Predicted effects of residue replacements in a minibinder for a dirigent protein

The target is a dirigent protein from Cucumis melo.

Target sequence: MGLRKEKLSHLRLYWQDIQSGKNPTSVQIVPPASNTSSTKFGLIQMINDALTATSDPKSKVWGRAQGFFALASQEKPAAILMAMNFAFVSGKYNGSSLTIFGRNPYMEKVREMAVIGGSGVFRFARGYAKVTTRKINSKTGDAVAEYNIYVFHY

Starting binder sequence, the first template: GDDDEDDEEFENIFTEVDANQEGIQYFLYLIRQDMTDDMEEYLKELKEEQGLSDEEYEKLKDKHYEEIEAEVEEMREAFEARLEEQEELEKQ

The predicted pose of the binder on its target:
Amino acid sequence: MGLRKEKLSHLRLYWQDIQSGKNPTSVQIVPPASNTSSTKFGLIQMINDALTATSDPKSKVWGRAQGFFALASQEKPAAILMAMNFAFVSGKYNGSSLTIFGRNPYMEKVREMAVIGGSGVFRFARGYAKVTTRKINSKTGDAVAEYNIYVFHY
Amino acid sequence: GDDDEDDEEFENIFTEVDANQEGIQYFLYLIRQDMTDDMEEYLKELKEEQGLSDEEYEKLKDKHYEEIEAEVEEMREAFEARLEEQEELEKQ
Repeated sequence: MGLRKEKLSHLRLYWQDIQSGKNPTSVQIVPPASNTSSTKFGLIQMINDALTATSDPKSKVWGRAQGFFALASQEKPAAILMAMNFAFVSGKYNGSSLTIFGRNPYMEKVREMAVIGGSGVFRFARGYAKVTTRKINSKTGDAVAEYNIYVFHY
Repeated sequence: GDDDEDDEEFENIFTEVDANQEGIQYFLYLIRQDMTDDMEEYLKELKEEQGLSDEEYEKLKDKHYEEIEAEVEEMREAFEARLEEQEELEKQ
């Protein structure tokens, strides 16, 4: 019987969502359902955001968060649906990915989303991500969020 | 090349243990220390920024210690319940 030994891992990554500038990593692909919505309900952003070692956007890039998020509430406080793969491009997990999916009430300082799976070394992964906002530029929409991921995998 | 340095840096940022009782205990120990260090750094900055008295600062620290212990206990219960579930499935 070749039983694989399950691991429990903690990963800390800084999600760098850049909506401003000449080369944004986060771009609108669907406008809000109504121009007058205070929550911008229906807006969808496609993302390819760096996952860095520290909150400094120039720090080591471990991977990229690739996917989209959508404004999914019609009343305040606003909440988004996040659907992302954290694809690693460096280090021992290079070539593997974790899949983050869930409701993100981003106005709360700390919130949680599910790790619903992954690929490579993270095949069959299950866990959760504790998400903390570290910086928001309210004028541009640029944001930095700290992801603490706790995941069972083989 | 720089693979050895990358490995050390990577291990300092990421923690991986065997998902057994002993591994979970060590994992939670490290996470508790990490949360405590982060909280204390944040509170020191807040004390300076808002001019908190020593008494106000210590009250906030005590409250946050309680919140950290509560979170770590929730994590312990979830991880240990999953371990029991996996062990039970292996018996079947």

All structures and all changes in binding described here are predicted, not measured.

Mutant 1. This mutant carries V17A, A19G and F27D. In the template, the binder's Val17, on strand 1, pairs with the target's Leu8 through backbone hydrogen bonds and also packs against it. Ala19, in the following loop, pairs with Glu6 in the same way and touches Lys7 and Phe152. Phe27, on helix 2, covers Leu8, Ser9, His10 and Tyr150. The modelled interaction gets much weaker, and the template stays. The prediction settles on no clear binding arrangement, so there are no new contacts to read. A likely contributor is Asp27, which would put a charge where an aromatic ring covered Leu8 and Tyr150.

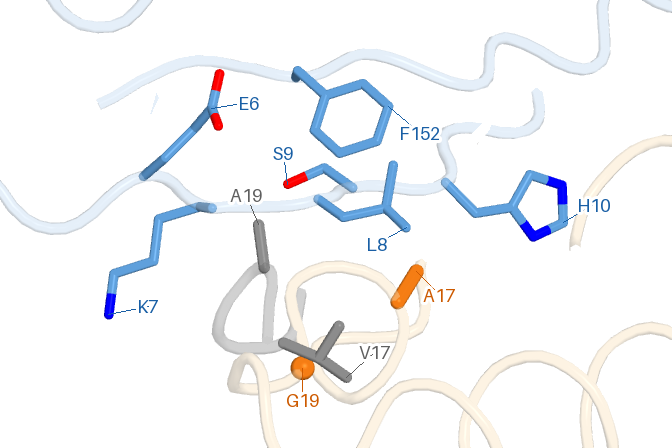
V17A and A19G, with the mutant laid onto the template's pose, near target residues Glu6, Lys7, Leu8, Ser9, His10 and Phe152 (old side chains gray, new ones orange, target residues blue). Only one of the repeated predictions is pictured each time, with dashes for its possible hydrogen bonds; only those that persist from model to model count as bonds in the text.

Mutant 2. The replacements are E16W, on strand 1, and M75S, on helix 3. The template's Glu16 packs on the target's Lys7, forms a salt bridge with Lys92 and hydrogen bonds to Ser9 and Tyr93, while Met75 packs on Tyr150. With both changes the modelled interaction gets weaker, and neither is kept. Trp16 still lies against Lys7 and Ser9 but loses the polar contacts, and Ser75 makes only slight contact with Tyr128. Binder residue Ile13 gains contacts with Arg12, Leu13 and Ala53, evidently without making up the difference. The probable reason is that tryptophan has no negative charge to offer Lys92.

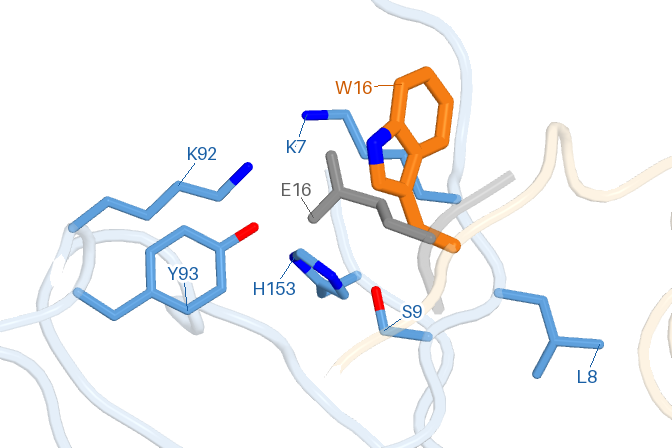
E16W beside target residues Lys7, Leu8, Ser9, Lys92, Tyr93 and His153.

Mutant 3. Here D34N on helix 2 is combined with M75W on helix 3. Asp34 of the template forms a salt bridge with the target's Arg12, and Met75 packs on Tyr150. The modelled interaction gets much weaker, so the template is unchanged. Asn34 is left with little more than a graze of His10 and Arg12. Trp75, by contrast, packs on both Tyr128 and Tyr150, so a larger contact at this position does not rescue the mutant. Loss of the charge at position 34 may contribute, but the contacts do not account for the size of the drop.

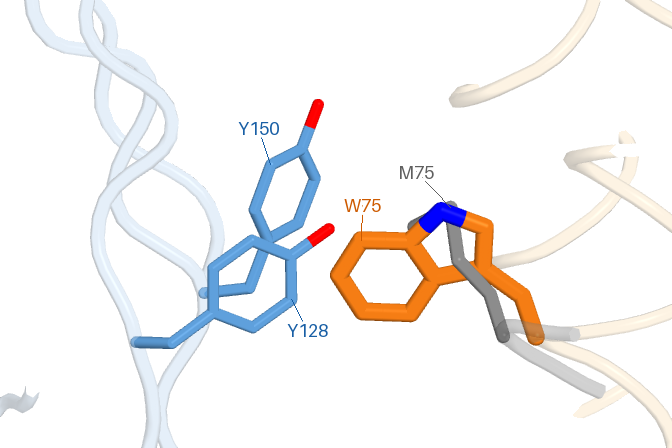
M75W beside target residues Tyr128 and Tyr150.

Mutant 4. Three replacements come together: F10E on helix 1, A19L in the loop after strand 1, and R82Y on helix 3. In the template, Phe10 packs on the target's Trp62, Gly91 and Tyr93; Ala19 pairs with Glu6 through its backbone and touches Lys7 and Phe152; Arg82 forms a salt bridge with Glu6 and packs on Phe152. The modelled interaction stays about the same, and the template is retained. Glu10 keeps Trp62 and Gly91, packs on Lys92 and hydrogen bonds to that residue's backbone. Leu19 preserves every contact of Ala19. Tyr82 hydrogen bonds to Glu6 and Arg126, which probably helps offset the lost salt bridge.

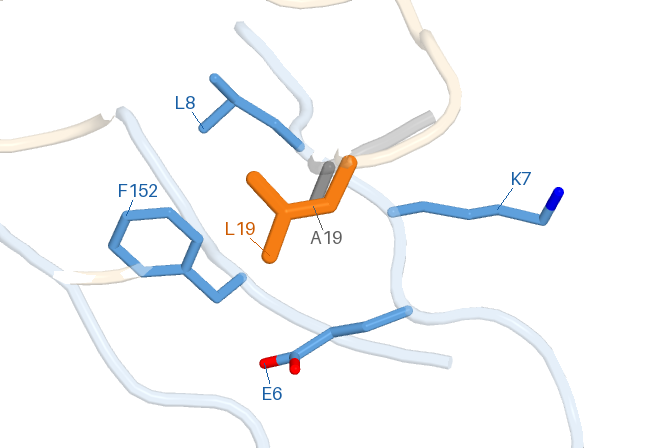
A19L beside target residues Glu6, Lys7, Leu8 and Phe152.

Mutant 5. The changes are F14M on strand 1, D34E on helix 2 and M75I on helix 3. Phe14 packs on the target's Leu11, Arg12, Leu13 and Trp62; Asp34 forms a salt bridge with Arg12; Met75 covers Tyr150. The modelled interaction gets much weaker, and none of the three is adopted. Glu34 keeps its salt bridge, so that contact is not what is missing. Met14 reaches only Leu11 and Tyr93, and Ile75 packs on Tyr128 instead of Tyr150, although the binder's Met35 now touches Tyr150. The loss of the aromatic ring beside Trp62 is one plausible cause.

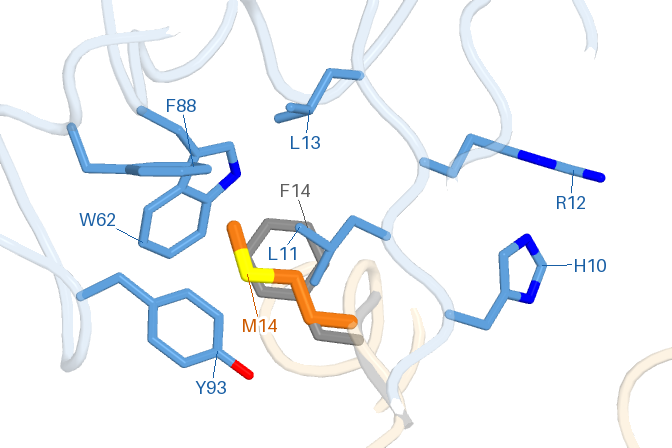
F14M beside target residues His10, Leu11, Arg12, Leu13, Trp62, Phe88 and Tyr93.

Mutant 6. E16D and V17I fall side by side on strand 1, and Q86P lies on helix 3. Glu16 packs on the target's Lys7, hydrogen bonds to Ser9 and Tyr93 and forms a salt bridge with Lys92. Val17 pairs with Leu8 through its backbone and packs on it, whereas Gln86 only brushes Glu6. The modelled interaction gets much weaker, leaving the template in place. No well-defined complex is predicted, so the three effects cannot be separated. Aspartate keeps the charge of glutamate but is shorter, and may reach its partners less well.

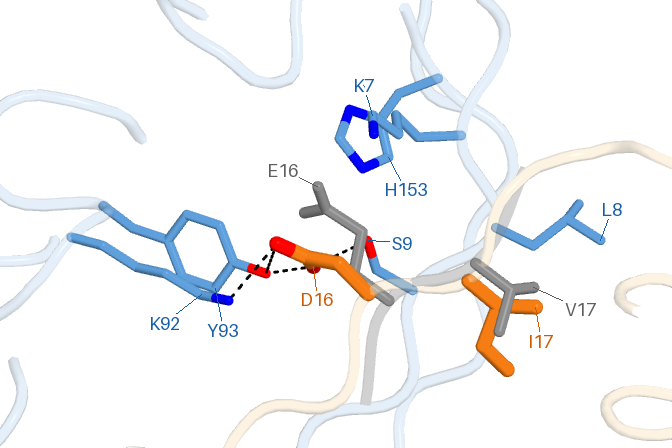
E16D and V17I beside target residues Lys7, Leu8, Ser9, Lys92, Tyr93 and His153.

Mutant 7. This one combines D6H on helix 1, T15E on strand 1 and F79I on helix 3. The template's Asp6 forms a salt bridge with the target's Lys60, Thr15 pairs with His10 through backbone hydrogen bonds, and Phe79 packs on Leu8 and Phe152. The modelled interaction gets weaker, and the template carries on as before. Glu15 keeps the backbone pairing and Ile79 keeps both of its neighbors, but His6 has no lasting contact. Elsewhere, the binder's Asp38 exchanges Arg12 for Arg134, and Phe10 and Phe14 each lose a contact. Losing the negative charge opposite Lys60 is a likely part of the cause.

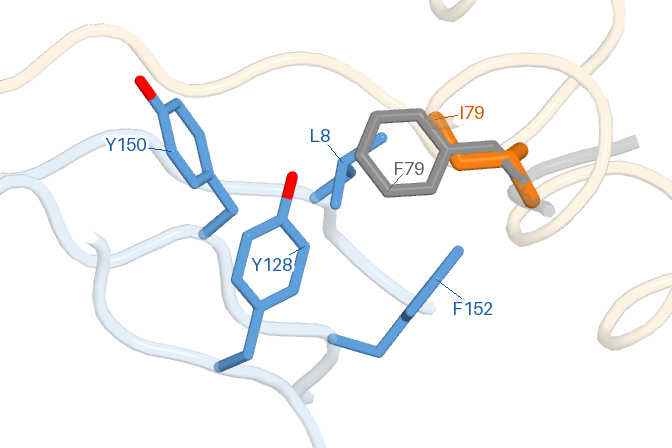
F79I beside target residues Leu8, Tyr128, Tyr150 and Phe152.

Mutant 8. F10D on helix 1 is paired with M75P on helix 3. Phe10 packs on the target's Trp62, Gly91 and Tyr93, and Met75 packs on Tyr150. The modelled interaction gets much weaker; both replacements are dropped. Asp10 touches Trp62 alone, and Pro75 has only marginal contact with Tyr128. Phe14, Glu16 and Ala19 of the binder each lose a contact as well. Aspartate is probably too short to do what glutamate does at position 10 in mutant 4, where the side chain reaches Lys92, though M75P may share the blame.

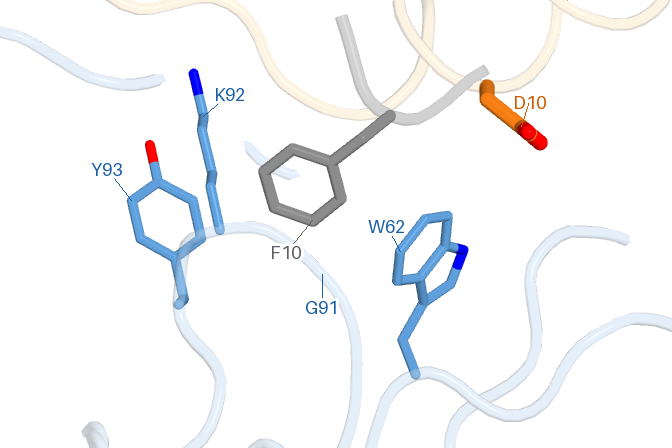
F10D beside target residues Trp62, Gly91, Lys92 and Tyr93.

Mutant 9. The replacements are V17F on strand 1, F27Y on helix 2 and E71Q on helix 3. Val17 pairs with the target's Leu8 and packs on it; Phe27 covers Leu8, Ser9, His10 and Tyr150; Glu71 forms a salt bridge with Lys130 and packs on it. The modelled interaction gets weaker, and the template stands. Phe17 keeps the backbone pairing but not the packing on Leu8. The Tyr27 side chain gains hydrogen bonds to the backbone of Ser9 and Val151, yet loses His10. Gln71 has no steady partner, presumably because it carries no charge to hold Lys130.

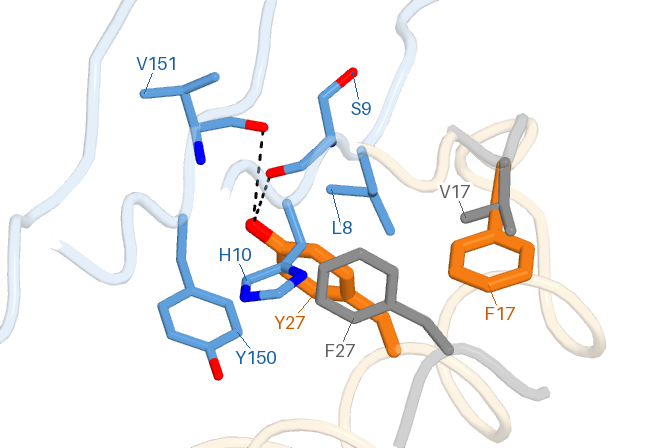
V17F and F27Y beside target residues Leu8, Ser9, His10, Tyr150 and Val151.

Mutant 10. V17Q on strand 1 is joined by E71T on helix 3. As before, Val17 pairs with and packs on the target's Leu8, and Glu71 holds Lys130 by a salt bridge. Again the modelled interaction gets weaker, and the template does not change. Gln17 retains only the backbone pairing with Leu8, and Thr71 touches nothing consistently. The binder's Asp34 picks up a salt bridge with Lys130, while Ala19 gives up Lys7 and Phe152 for Leu8. As with Gln71 in mutant 9, the missing charge at position 71 may matter, but V17Q cannot be excluded as the cause.

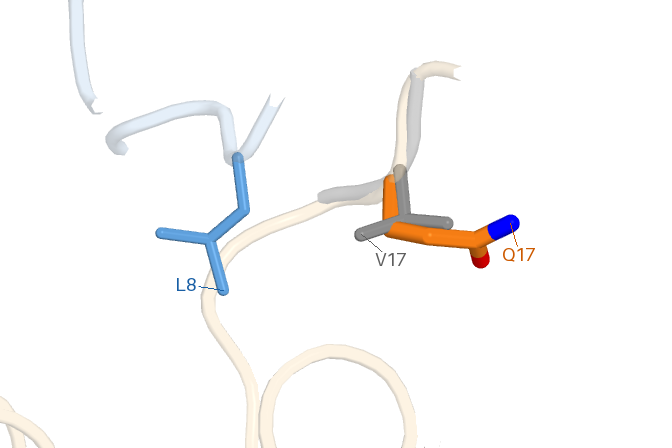
V17Q beside target residue Leu8.

Mutant 11. I31S on helix 2 and M75L on helix 3 both alter residues that pack on the target's Tyr150. The modelled interaction gets much weaker, and the template keeps Ile31 and Met75. Ser31 has no steady contact with the target, whereas Leu75 still packs on Tyr150. The binder's Ile13 gains contacts with Arg12 and Ala53, while Phe14 loses Leu13 and Phe27 loses Ser9. Serine is likely too small and polar to replace isoleucine against the tyrosine ring, although M75L could also contribute.

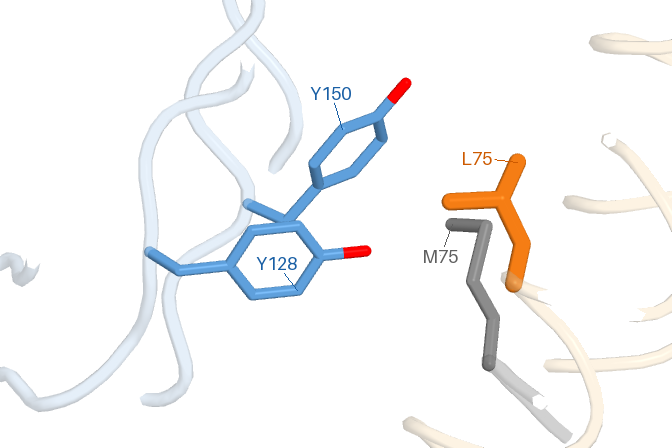
M75L beside target residues Tyr128 and Tyr150.

Mutant 12. F14M on strand 1, A19N in the loop and R82K on helix 3 are introduced together. Phe14 packs on the target's Leu11, Arg12, Leu13 and Trp62; Ala19 pairs with Glu6 and touches Lys7 and Phe152; Arg82 forms a salt bridge with Glu6 and packs on Phe152. The modelled interaction is essentially unchanged, and the template remains. Met14 touches Leu11 and Tyr93, Asn19 adds a hydrogen bond to Glu6, and Lys82 keeps the salt bridge. Ile13 gains contacts with Arg12, Leu13 and Ala53, but Asp34 loses its salt bridge with Arg12. Conserving the positive charge at position 82 probably limits the damage.

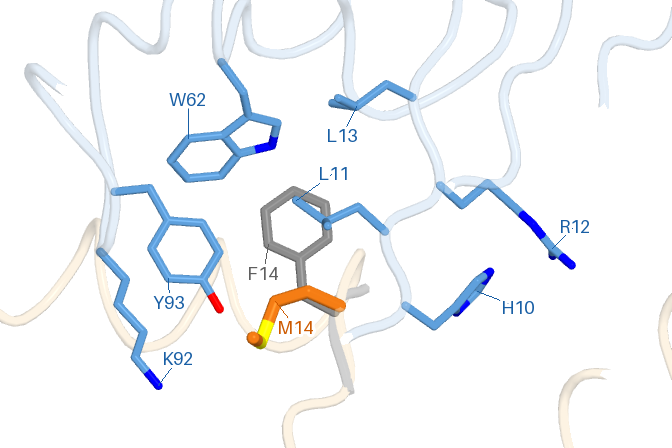
F14M beside target residues His10, Leu11, Arg12, Leu13, Trp62, Lys92 and Tyr93.

Mutant 13. F10E returns, now with I13S, also on helix 1. Phe10 packs on the target's Trp62, Gly91 and Tyr93, and Ile13 packs on Trp62. The modelled interaction gets stronger, and both replacements enter the template. The Glu10 side chain hydrogen bonds to the backbone of Lys92 and packs on Lys92 and Trp62. Ser13 stays against Trp62, hydrogen bonds to it, and pairs with Arg12 through its backbone. Polar side chains seem to suit this edge because they find partners there. F10E brings no gain in mutant 4, which hints at a role for I13S without isolating it.

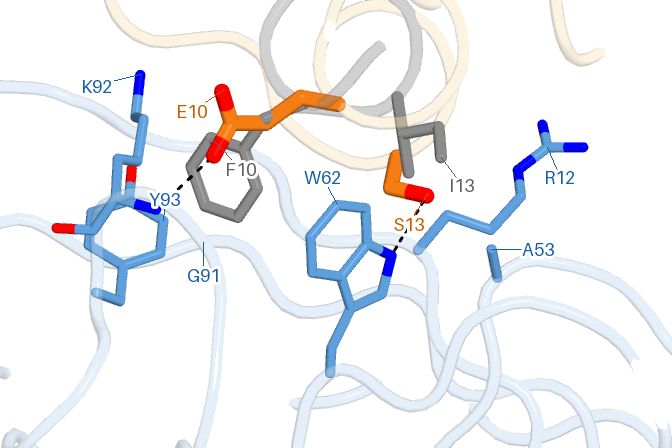
F10E and I13S beside target residues Arg12, Ala53, Trp62, Gly91, Lys92 and Tyr93.

Mutant 14. On the new template, F27L and D34M change helix 2, and R82Y changes helix 3. Phe27 covers the target's Leu8, Ser9, His10 and Tyr150; Asp34 forms a salt bridge with Arg12; Arg82 forms one with Glu6 and packs on Phe152. The modelled interaction gets stronger again, and all three replacements are carried forward. Leu27 packs on Leu8 and His10 only. Met34 lies against His10 and Arg12, and Tyr82 hydrogen bonds to Glu6 while packing on it and Phe152. Nonpolar contact at position 34 may compensate for the lost salt bridge, but the contacts do not show which replacement brings the gain.

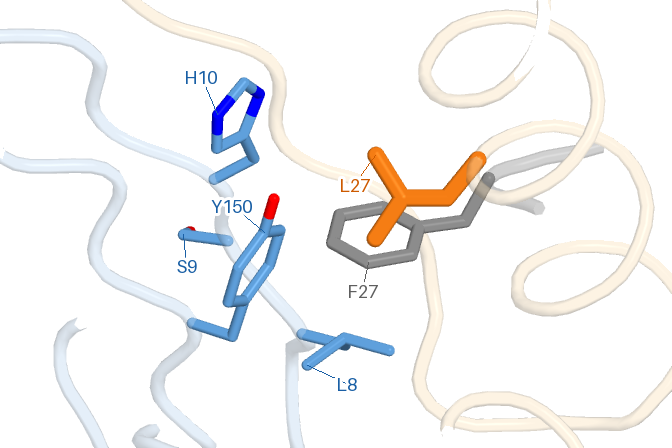
F27L beside target residues Leu8, Ser9, His10 and Tyr150.

Mutant 15. The changes are A19L in the loop, D38S on helix 2 and Q86R on helix 3. Ala19 pairs with the target's Glu6 and touches Lys7 and Phe152. Asp38 forms a salt bridge with Arg12 but sits near the like-charged Glu146, and Gln86 makes slight contact with Glu6 and Arg126. The modelled interaction holds level, and the template is not updated. Leu19 repeats the contacts of Ala19, Ser38 hydrogen bonds to Arg12, and Arg86 gains a salt bridge with Glu6 and a hydrogen bond to Tyr154. The new charge pair at position 86 may balance the one lost at position 38.

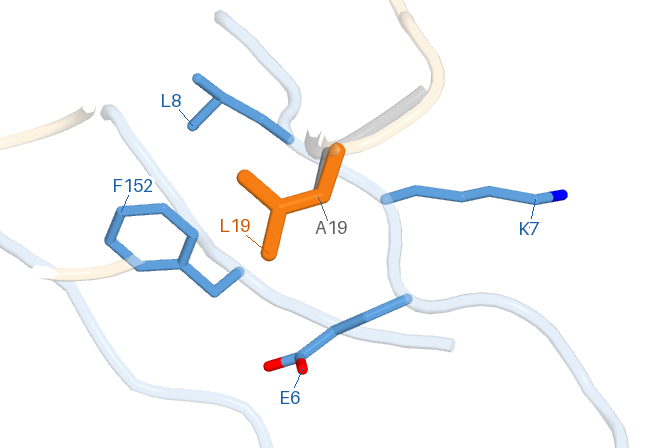
A19L beside target residues Glu6, Lys7, Leu8 and Phe152.

Mutant 16. F14Y and E16R alter strand 1, and Q86L alters helix 3. In the current template, Phe14 packs on the target's Leu11, Leu13, Trp62, Phe88, Lys92 and Tyr93. Glu16 packs on Lys7 and hydrogen bonds to Tyr93, and Gln86 barely meets Glu6 and Arg126. The modelled interaction gets much weaker, so the template is kept. The predicted complex is not well defined, and no new contacts can be assigned. Arg16 would place a positive charge near Lys7, a likely source of repulsion, but the other two replacements are not cleared.

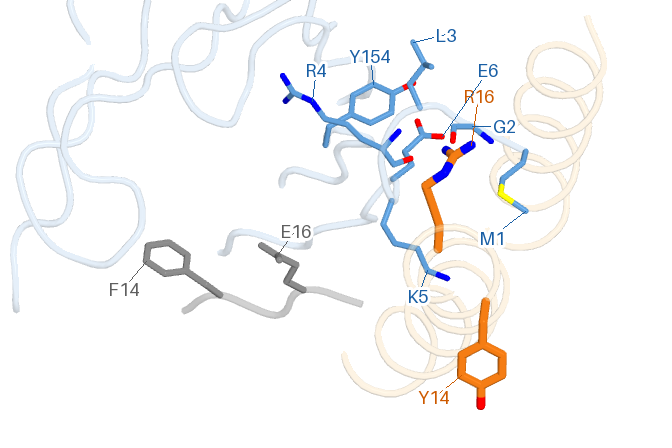
F14Y and E16R, with the mutant laid onto the template's pose, near target residues Met1, Gly2, Leu3, Arg4, Lys5, Glu6 and Tyr154.

Mutant 17. L27Y and D38N both fall on helix 2. Leu27 packs on the target's Leu8 and His10, while Asp38 forms a salt bridge with Arg12 and lies close to Glu146. The modelled interaction gets much weaker, and neither replacement is kept. Tyr27 actually touches more of the target, packing on Leu8, Ser9, His10 and Tyr150 and hydrogen bonding through its side chain to the backbone of Ser9. Asn38 has only faint contacts. The loss of charge opposite Arg12 may play a part, but the contacts leave most of this result unexplained.

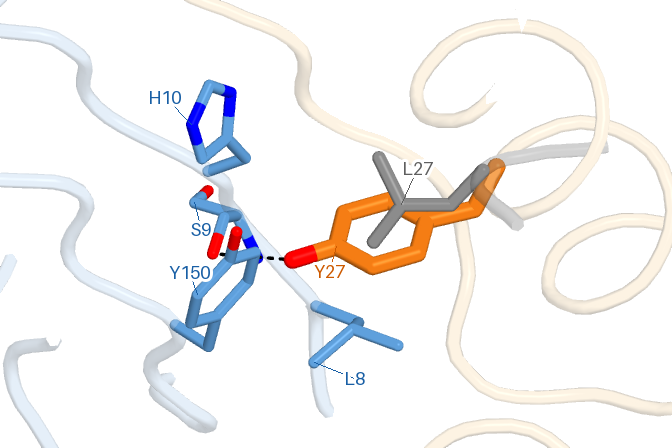
L27Y beside target residues Leu8, Ser9, His10 and Tyr150.

Mutant 18. T15V on strand 1 accompanies D37E on helix 2. Thr15 pairs with the target's His10 through backbone hydrogen bonds, and Asp37 has no steady contact. The modelled interaction shows no real change, and the template is left alone. Val15 keeps the same backbone pairing, Glu37 remains without a partner, and Leu27 loses its contact with His10. The result is reasonable if position 15 contributes mainly through its backbone, which this replacement leaves intact.

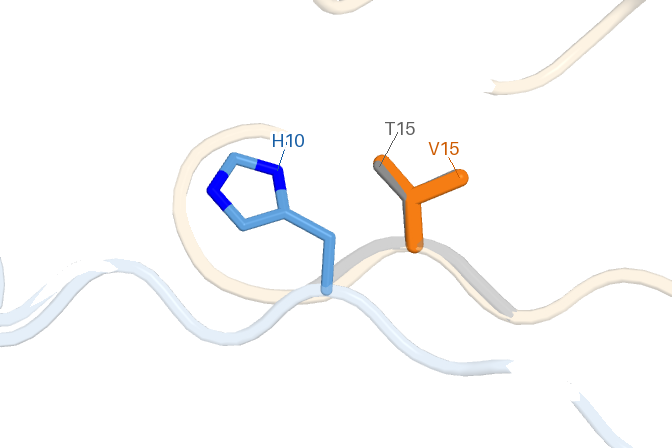
T15V beside target residue His10.

The best design is therefore the template set by mutant 14, which carries F10E, I13S, F27L, D34M and R82Y. Its modelled interaction is much stronger than that of the starting binder.

Final binder sequence: GDDDEDDEEEENSFTEVDANQEGIQYLLYLIRQMMTDDMEEYLKELKEEQGLSDEEYEKLKDKHYEEIEAEVEEMREAFEAYLEEQEELEKQ

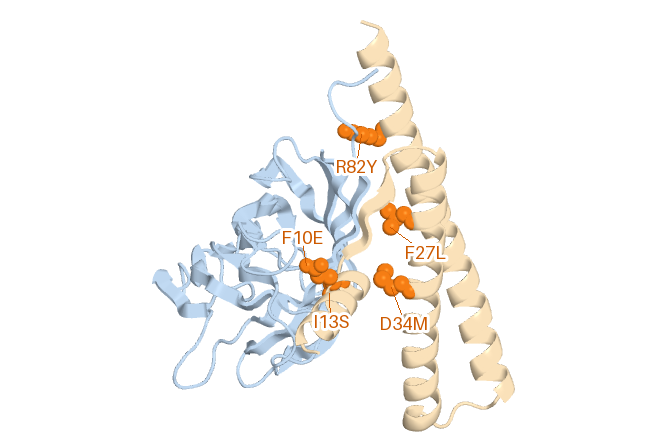
The whole final complex, with the target pale blue, the binder pale orange and the side chains that differ from the start shown as orange spheres.

What this target wants from a binder. The predictions favor a binder strand, residues 14 to 18, that lies along the target's residues 7 to 13, with backbone pairing that continues into the loop at position 19. Phe14 is the safest choice beside Trp62, since methionine gives mixed results and tyrosine appears only in a much weaker mutant. Glu16 suits the lysines nearby: tryptophan, aspartate and arginine all occur in weakened mutants. Val17 is likewise best kept. Position 15 accepts valine, and position 19 accepts leucine or asparagine.

Around Trp62 and Lys92, the predictions favor Glu10 with Ser13, while the shorter Asp10 fares badly in its one combination. On helix 2, Leu27 is preferred to tyrosine or aspartate, Ile31 should stay nonpolar against Tyr150, and Met34 accompanies a gain. On helix 3, Met75 is best left alone, as every mutant that replaces it is weaker, even when contact with Tyr150 survives. Position 82 takes tyrosine or lysine facing Glu6. Acidic residues at positions 6 and 71 match Lys60 and Lys130.

The things to avoid are positive charge near Lys7, loss of acidic partners opposite the target's lysines, and the assumption that more contacts mean stronger predicted binding. Most of these replacements arrive in combination, so the advice for any single position remains provisional.